# Fitting a nanobody to an OmpA-like domain

A tryptophan sits in a loop of this target, offering its broad ring beside a helical face of mixed greasy and charged side chains. The target is an OmpA-like domain-containing protein from Gammaproteobacteria, possibly a single domain of it, and the binder is a nanobody.

Target sequence: MNSFHGVLEEIRIEGHTSSIWVGASEEDAYFFNMKLSQDRTNAVLTYVHFTEDDSDMRKWIRKNVAAAGYSSSRLILTKDGLEDRERSRRVDFKVVTNAETQIRKILTE

Starting nanobody: QVQLQESGGGLVQAGGSLRLSCAASGSILDSDMITWYRQAPGKQREWVATMVTPTTIRYASSVEGRFTLSRDNAKNTVYLQMNSLKPEDTAVYYCNLHRLFDEYWGQGTQVTVSS

In silico complex, binder last:
């Protein structure tokens, strides 16, 4: 944890869905799935926070963990390039760093 | 677990009205997304309407202006008011509820619109 103190930007809980809401227009499906993905990540963040008993860890979570819904904008594909609906419906945890800033420092010396 | 039970279907003349009910076994949350689908014999299930929030409701173009989705929280019930009914509205109507990672379906209620 100390080795990441100056590098960590956030831990992001990402909610993802398939592209489908049966029978709905493409636009309606996107926004129905957006709400669903946002609700899921809010629920996961809430759970992670309140499962933690330590008040300092709770403060750390509020400062460093974000929740985002992506709807169907980040589909997982099969090897044939078709949508994999089951794998697309997921919640991911991403560690976001300031690695771009560190890489720029290296490149400009 | 949430159980859903549709009711209010039946036989009605074209131009008539019906109100379908979807009763939930427990509280319906404001964050629940509630959808009506319908399925005519030999056809794929068709989306009819979704209550995204208690105040944000979307309708299929084929029913917009004729159907109205509403809810009564005290009764844990969602209603689909169907006006100006047409023979092509004949189908089994299903209630669906999305709650986070869970999805619940009713058993359906038959609507038959005669000319």
């Amino acid at each position: 944890m100390n080795s990441f103190h100056g590098v960590l930007e956030e831990i992001r809980i990402e909610g993802h869905t398939s592209s489908i809401w049966v029978g709905a227009s493409e636009e309606d499906a996107y926004f129905f799935n957006m709400k669903l993905s946002q609700d899921r990540t809010n629920a996961v963040l809430t759970y992670v926070h309140f499962t933690e008993d330590d008040s300092d860890m709770r403060k750390w979570i509020r400062k460093n963990v974000a929740a985002a819904g992506y709807s169907s904008s980040r589909l997982i594909l099969t090897k044939d390039g078709l949508e994999d609906r089951e794998r697309s419906r997921r919640v991911d945890f991403k560690v976001v760093t300031n690695a771009e800033t560190q890489i720029r420092k290296i490149l400009t010396e | 677990q949430v159980q859903l039970q549709e009711s209010g279907g039946g036989l009605v003349q074209a131009g008539g009205s019906l109100r379908l009910s979807c009763a939930a076994s427990g509280s319906i949350l404001d964050s629940d997304m509630i959808t009506w689908y319908r399925q005519a014999p030999g056809k794929q299930r068709e989306w009819v309407a979704t209550m995204v929030t208690p105040t944000t409701i979307r309708y299929a173009s084929s029913v917009e202006g004729r159907f109205t989705l509403s809810r009564d929280n005290a009764k844990n019930t969602v209603y689909l008011q169907m006006n100006s009914l047409k023979p092509e509205d004949t189908a089994v109507y299903y209630c669906n509820l999305h709650r986070l990672f869970d999805e619940y379906w009713g058993q359906g209620t038959q609507v038959t619109v005669s000319s």

Every structure and outcome here is a computer prediction, with nothing measured at the bench. Numbering runs sequentially along each chain, without an antibody scheme.

At the start, the nanobody's CDR1, CDR2 and framework Trp47 gather around the target's Phe32, while CDR3 reaches the target's Trp21 and Arg40. Each variant makes one nanobody mutation in the baseline, the best design so far.

## L100I

Problem: What happens when CDR3's Leu100 becomes its isomer, isoleucine?

Solution: The variant scores below the baseline. Ile100 keeps leucine's contacts with the target's Asp39 and Ala43 and its backbone hydrogen bond to Arg40. However, the nanobody's Met33 trades the target's Phe32 for Leu36, and its Phe101 loses the target's Val91. Branching near the backbone may shift the fit.

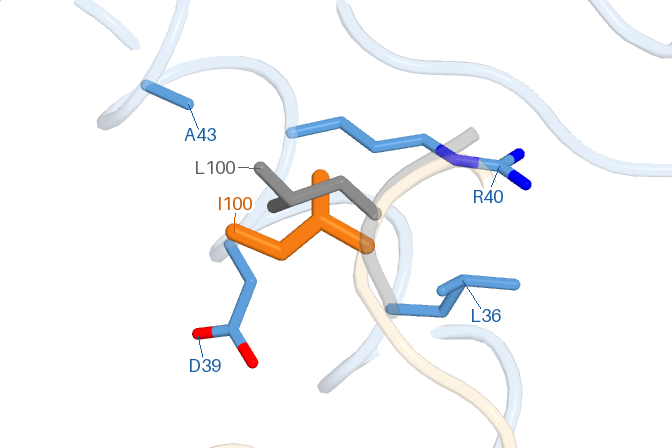
L100I near Asp39, Arg40 and Ala43, with the old side chain gray, the new one orange and target residues blue. In every panel, a dashed line is a polar contact in that particular model; the text counts only contacts that most of the models share.

## M33Q

Problem: How does polar glutamine fare in place of CDR1's Met33?

Solution: Predicted binding is sharply reduced, and no reliable complex emerges. Methionine lies against the target's Trp21, Phe32 and Lys35, where an amide is probably a poor substitute for a greasy thioether.

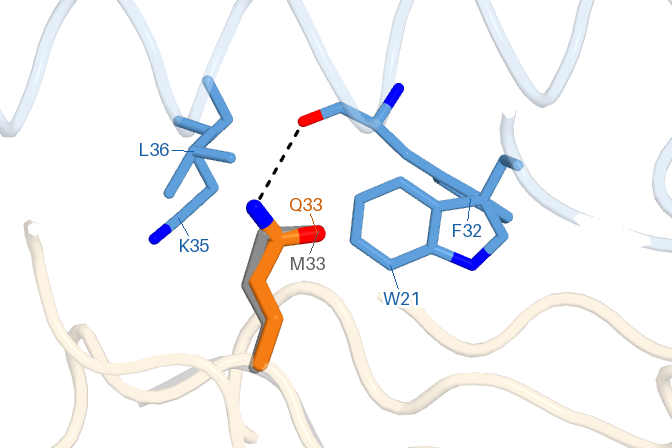
M33Q beside the target's Trp21, Phe32 and Lys35.

## M33Y

Problem: What about an aromatic ring there, with M33Y?

Solution: It comes out far behind in the prediction, with no trustworthy placement. Tyrosine could in principle stack with the target's Trp21 or Phe32, but it may be too bulky for the space methionine fills.

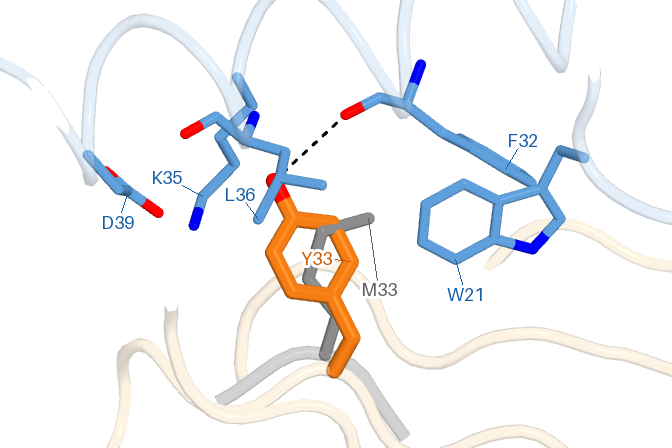
M33Y with the target's Trp21, Phe32 and Lys35.

## L100A

Problem: What does trimming Leu100 to alanine do?

Solution: Predicted binding is improved, and L100A joins the baseline. Ala100 gives up the target's Asp39 and Ala43 but rests against Arg40, keeping the backbone hydrogen bond. The nanobody's Phe101 gains the target's Val44, while its Thr53 leaves Lys35. A smaller side chain may let CDR3 settle closer to the helix.

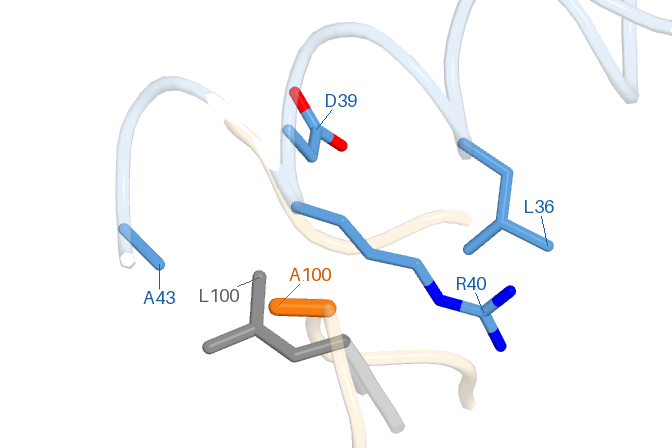
L100A near the target's Asp39, Arg40 and Ala43.

## M33Q with Ala100

Problem: How does M33Q behave now that Ala100 is in place?

Solution: It scores below the new baseline. Gln33 hydrogen-bonds to the backbone of the target's Phe32 and touches Lys35, but loses Trp21. The nanobody's Tyr37 gains the target's Val22, and its Phe101 loses Val91. The new bond apparently cannot replace nonpolar contact with the rings.

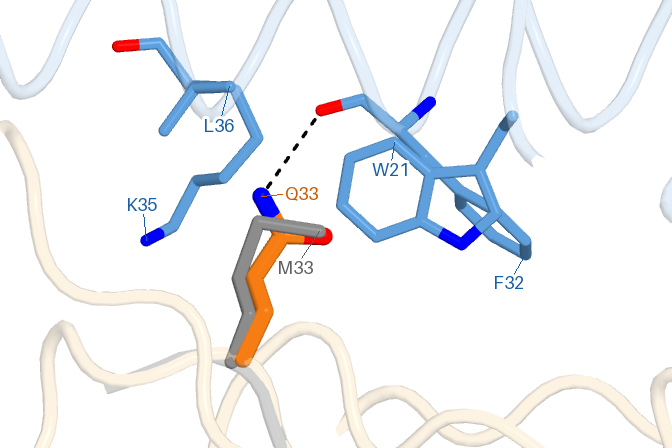
M33Q in the Ala100 design, beside the target's Trp21, Phe32 and Lys35.

## A100V

Problem: What follows if Ala100 grows to valine?

Solution: Predicted affinity is lower. Val100 meets the target's Arg40 much as alanine does. Elsewhere, the nanobody's Tyr37 gains a hydrogen bond to the target's Trp21, and its Arg58 fits less snugly against Asp28. The local contacts do not explain the drop.

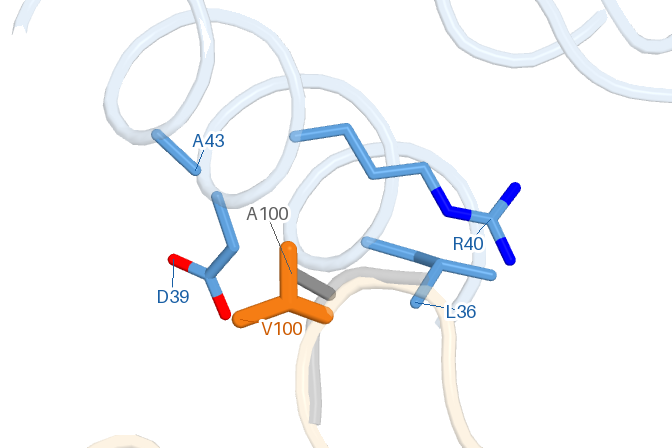
A100V beside the target's Leu36, Asp39 and Arg40.

## A100Y

Problem: How does the much larger A100Y compare?

Solution: The variant comes out behind in the prediction. Tyr100 keeps the backbone bond to the target's Arg40 but, like leucine, lies against Asp39 and Ala43. The nanobody's Tyr37 and Thr53 pick up the target's Val22 and Lys35, while its Arg58 loosens against Asp28. Bulk may hold CDR3 away from its preferred position.

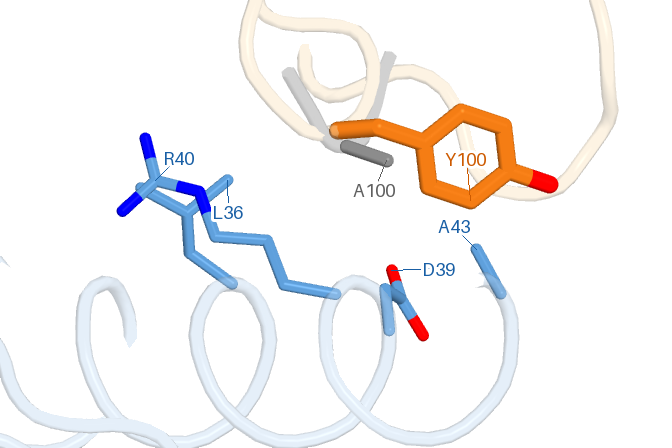
A100Y near the target's Asp39, Arg40 and Ala43.

## F101E

Problem: What if CDR3's Phe101 becomes a negatively charged glutamate?

Solution: Predicted binding falls steeply, and the model cannot place the nanobody with confidence. Phenylalanine covers the target's Arg40, Val44 and Val91. Glutamate might pair with the arginine, but the valines offer a charge nothing, which probably matters more.

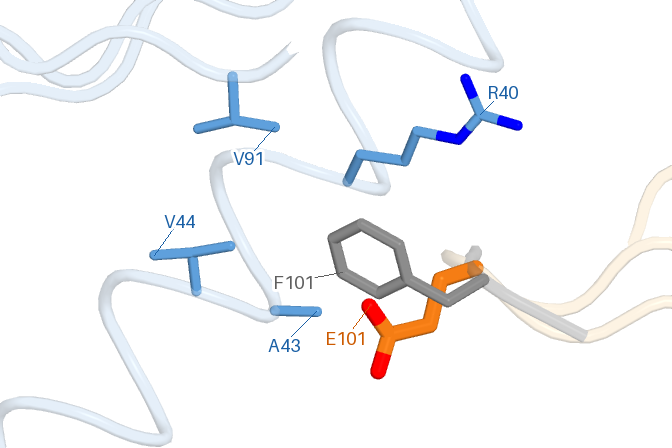
F101E with the target's Arg40, Val44 and Val91.

## V52P

Problem: What does proline do in place of CDR2's Val52?

Solution: Predicted affinity is higher, so V52P is carried forward. Valine touches the target's Phe32 and Lys35; proline stays against Phe32 and forms a backbone hydrogen bond to Lys35. The nanobody's Thr50 also gains a hydrogen bond to the target's Trp21. Proline restricts the backbone and may hold CDR2 in a shape that suits both bonds.

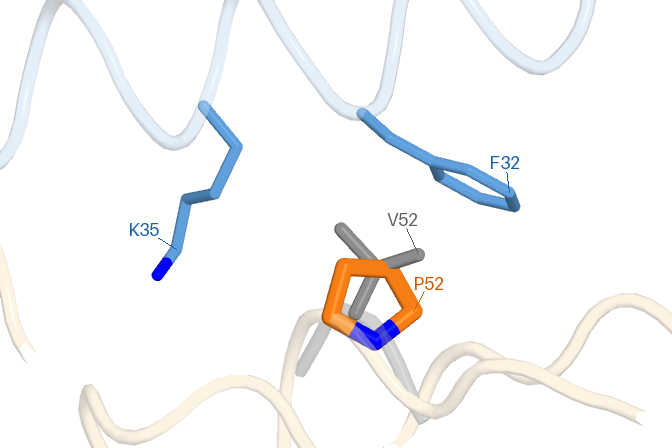
V52P beside the target's Phe32 and Lys35.

## R58S

Problem: What is the effect of shortening CDR2's Arg58 to serine?

Solution: Predicted binding is essentially unchanged, and the baseline keeps arginine. The salt bridge to the target's Asp28 becomes a hydrogen bond, and contact with Phe32 remains. A neutral polar partner seems to be enough here.

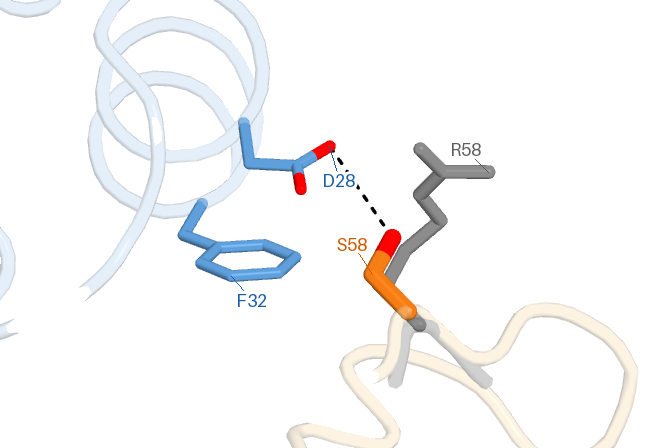
R58S with the target's Asp28 and Phe32.

## F101W

Problem: How does a larger ring fare, with F101W?

Solution: It scores about level with the baseline, so Phe101 stays. Tryptophan covers the same target residues, Arg40, Val44 and Val91, and adds a hydrogen bond to the Arg40 backbone. The patch appears to accept either ring, with no clear reward for the extra bond.

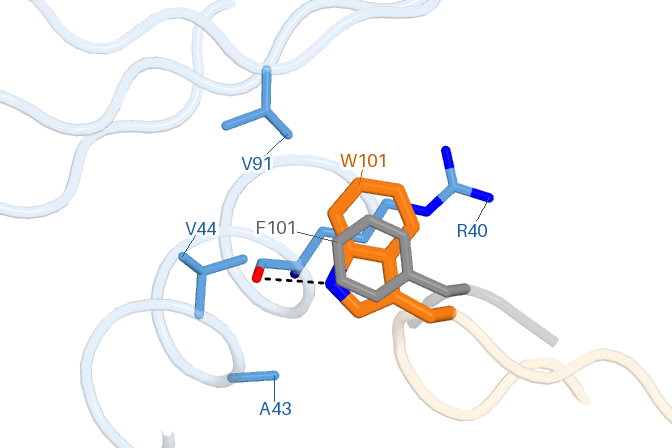
F101W near the target's Arg40, Val44 and Val91.

## F101T

Problem: And if Phe101 becomes a small, branched threonine?

Solution: The variant scores far below the baseline. Thr101 touches the target's Arg40 but reaches neither valine. The nanobody's Ala100 loses its bond to Arg40 and a contact with the target's Asp39 that it has in this baseline. Its Thr50 also loses the bond to Trp21, suggesting that the ring steadies much of the interface.

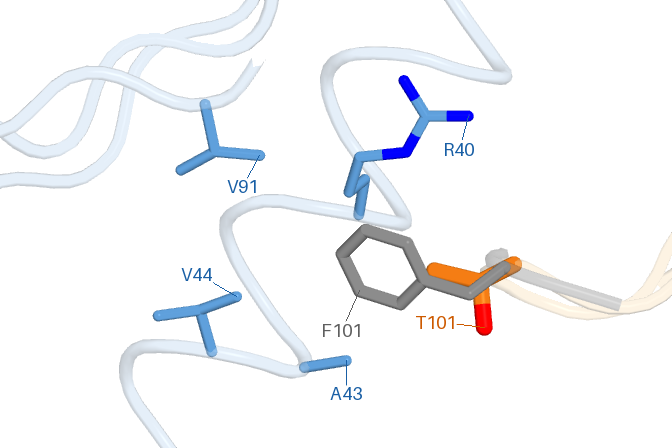
F101T with the target's Arg40, Val44 and Val91.

## F101S

Problem: What does serine do at the same position, in F101S?

Solution: Predicted affinity is much lower. Ser101 only grazes the target's Arg40, and the neighboring Ala100 comes away from both Asp39 and Arg40, hydrogen bond included. Without a large nonpolar group, this part of CDR3 seems to lose its hold.

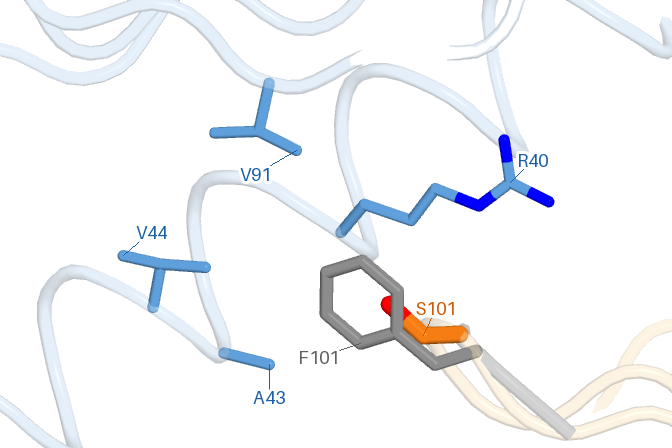
F101S beside the target's Arg40, Val44 and Val91.

## M33W

Problem: What happens when Met33 becomes tryptophan?

Solution: Predicted binding is greatly reduced, leaving no dependable structure. In this baseline, methionine nestles among the target's Trp21, Phe32, Lys35 and Leu36. As with tyrosine, the likely trouble is a rigid ring in a confined space.

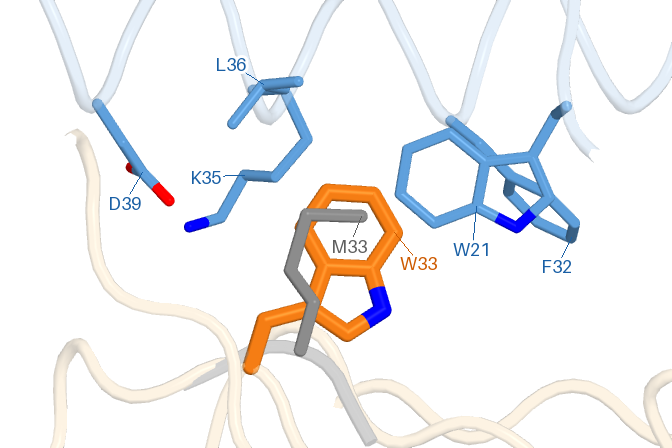
M33W among the target's Trp21, Phe32, Lys35 and Leu36.

## H98I

Problem: How does isoleucine compare with CDR3's His98?

Solution: It comes out ahead in the prediction, and H98I enters the baseline. Histidine touches the target's Trp21 and Leu36, whereas isoleucine touches only Trp21, so the contacts alone do not explain the gain. A nonpolar side chain may simply be easier to bury against the ring than a polar imidazole.

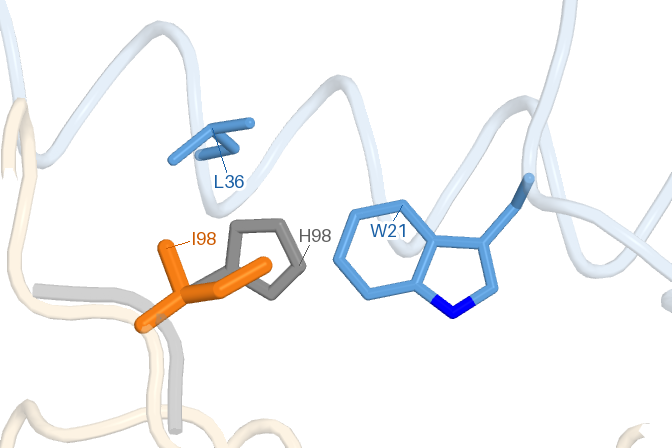
H98I beside the target's Trp21 and Leu36.

## P52M

Problem: What if Pro52 gives way to flexible methionine?

Solution: Predicted binding is reduced. Met52 touches the target's Phe32 and Lys35, as valine did, but the backbone bond to Lys35 disappears, along with the bond from the nanobody's Thr50 to the target's Trp21. This supports the idea that proline helps by shaping the loop.

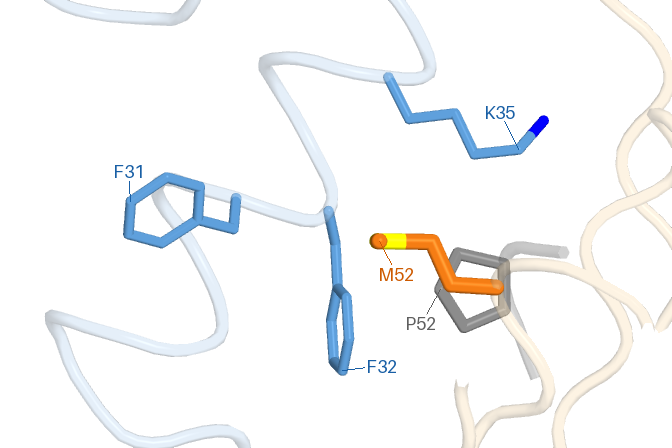
P52M near the target's Phe31, Phe32 and Lys35.

## A100R

Problem: What does a long, positive side chain do, in A100R?

Solution: The variant scores below the baseline. Arg100 keeps the backbone bond to the target's Arg40 and reaches Ala43, but loses alanine's close fit against Asp39 and Arg40. No salt bridge to Asp39 appears. Size is a likely cause, perhaps compounded by the positive charge on Arg40.

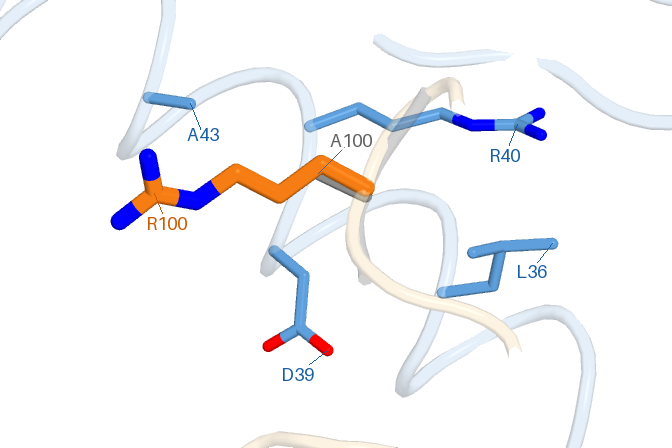
A100R with the target's Asp39, Arg40 and Ala43.

## A100G

Problem: What if the side chain is removed altogether, with A100G?

Solution: Predicted affinity is lower. Gly100 retains the backbone bond to the target's Arg40, but the methyl group's contacts with Asp39 and Arg40 are gone. Glycine may also loosen the loop, so smaller seems to help only as far as alanine.

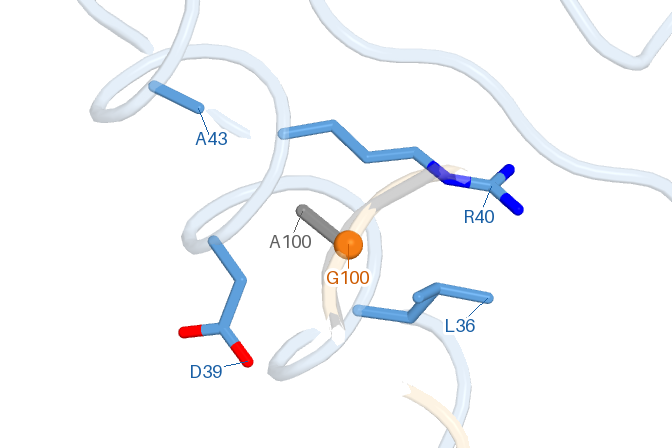
A100G beside the target's Asp39 and Arg40.

## M33I

Problem: How does isoleucine fare in place of Met33?

Solution: Predicted binding is about the same, and methionine stays. Ile33 keeps the target's Trp21, Lys35 and Leu36 while losing Phe32. A medium-sized nonpolar side chain appears to be enough, even without that contact.

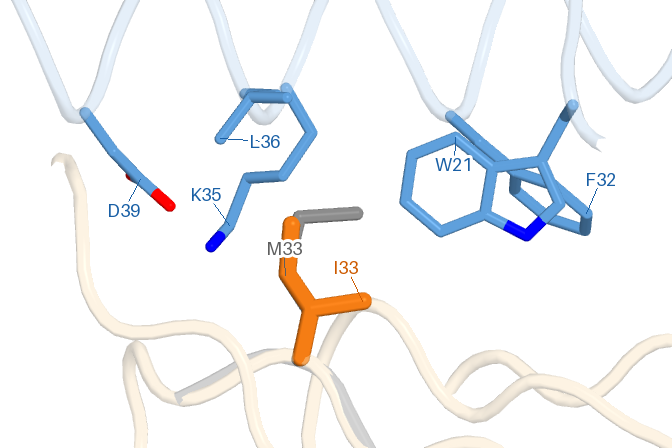
M33I among the target's Trp21, Phe32, Lys35 and Leu36.

## The resulting design

The best design combines L100A, V52P and H98I. It scores far above the starting nanobody, and its interface is predicted with confidence.

Final nanobody: QVQLQESGGGLVQAGGSLRLSCAASGSILDSDMITWYRQAPGKQREWVATMPTPTTIRYASSVEGRFTLSRDNAKNTVYLQMNSLKPEDTAVYYCNLIRAFDEYWGQGTQVTVSS

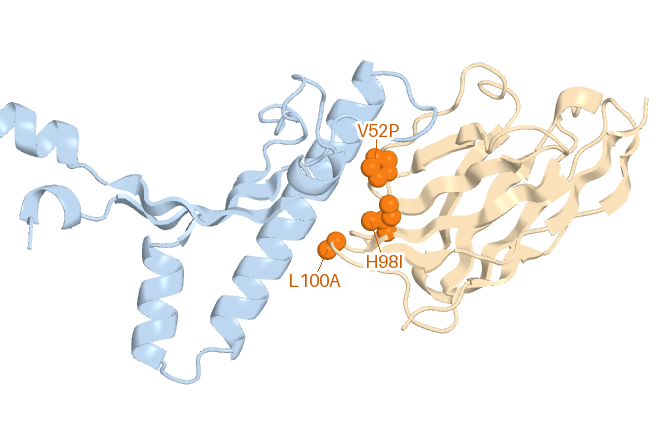
The whole final complex, with the target pale blue, the nanobody pale orange and the side chains that differ from the start as orange spheres.

## What this target wants

The predictions favor nonpolar side chains of well-matched size. Nanobody position 101 needs a large aromatic ring, phenylalanine or tryptophan, over the target's Arg40, Val44 and Val91. Position 33 suits methionine or isoleucine beside the target's Trp21, Lys35 and Leu36, and position 98 prefers isoleucine to histidine against Trp21.

Backbone fit seems to matter too. Alanine at nanobody position 100 sits close to the target's Arg40 and hydrogen-bonds to it, while proline at 52 accompanies hydrogen bonds from CDR2 to the target's Lys35 and Trp21. Position 58 is more forgiving, with arginine or serine able to meet the target's Asp28.

The predictions argue against small polar or acidic residues at 101, aromatic rings or glutamine at 33, methionine at 52, and either glycine or anything bulkier than alanine at 100.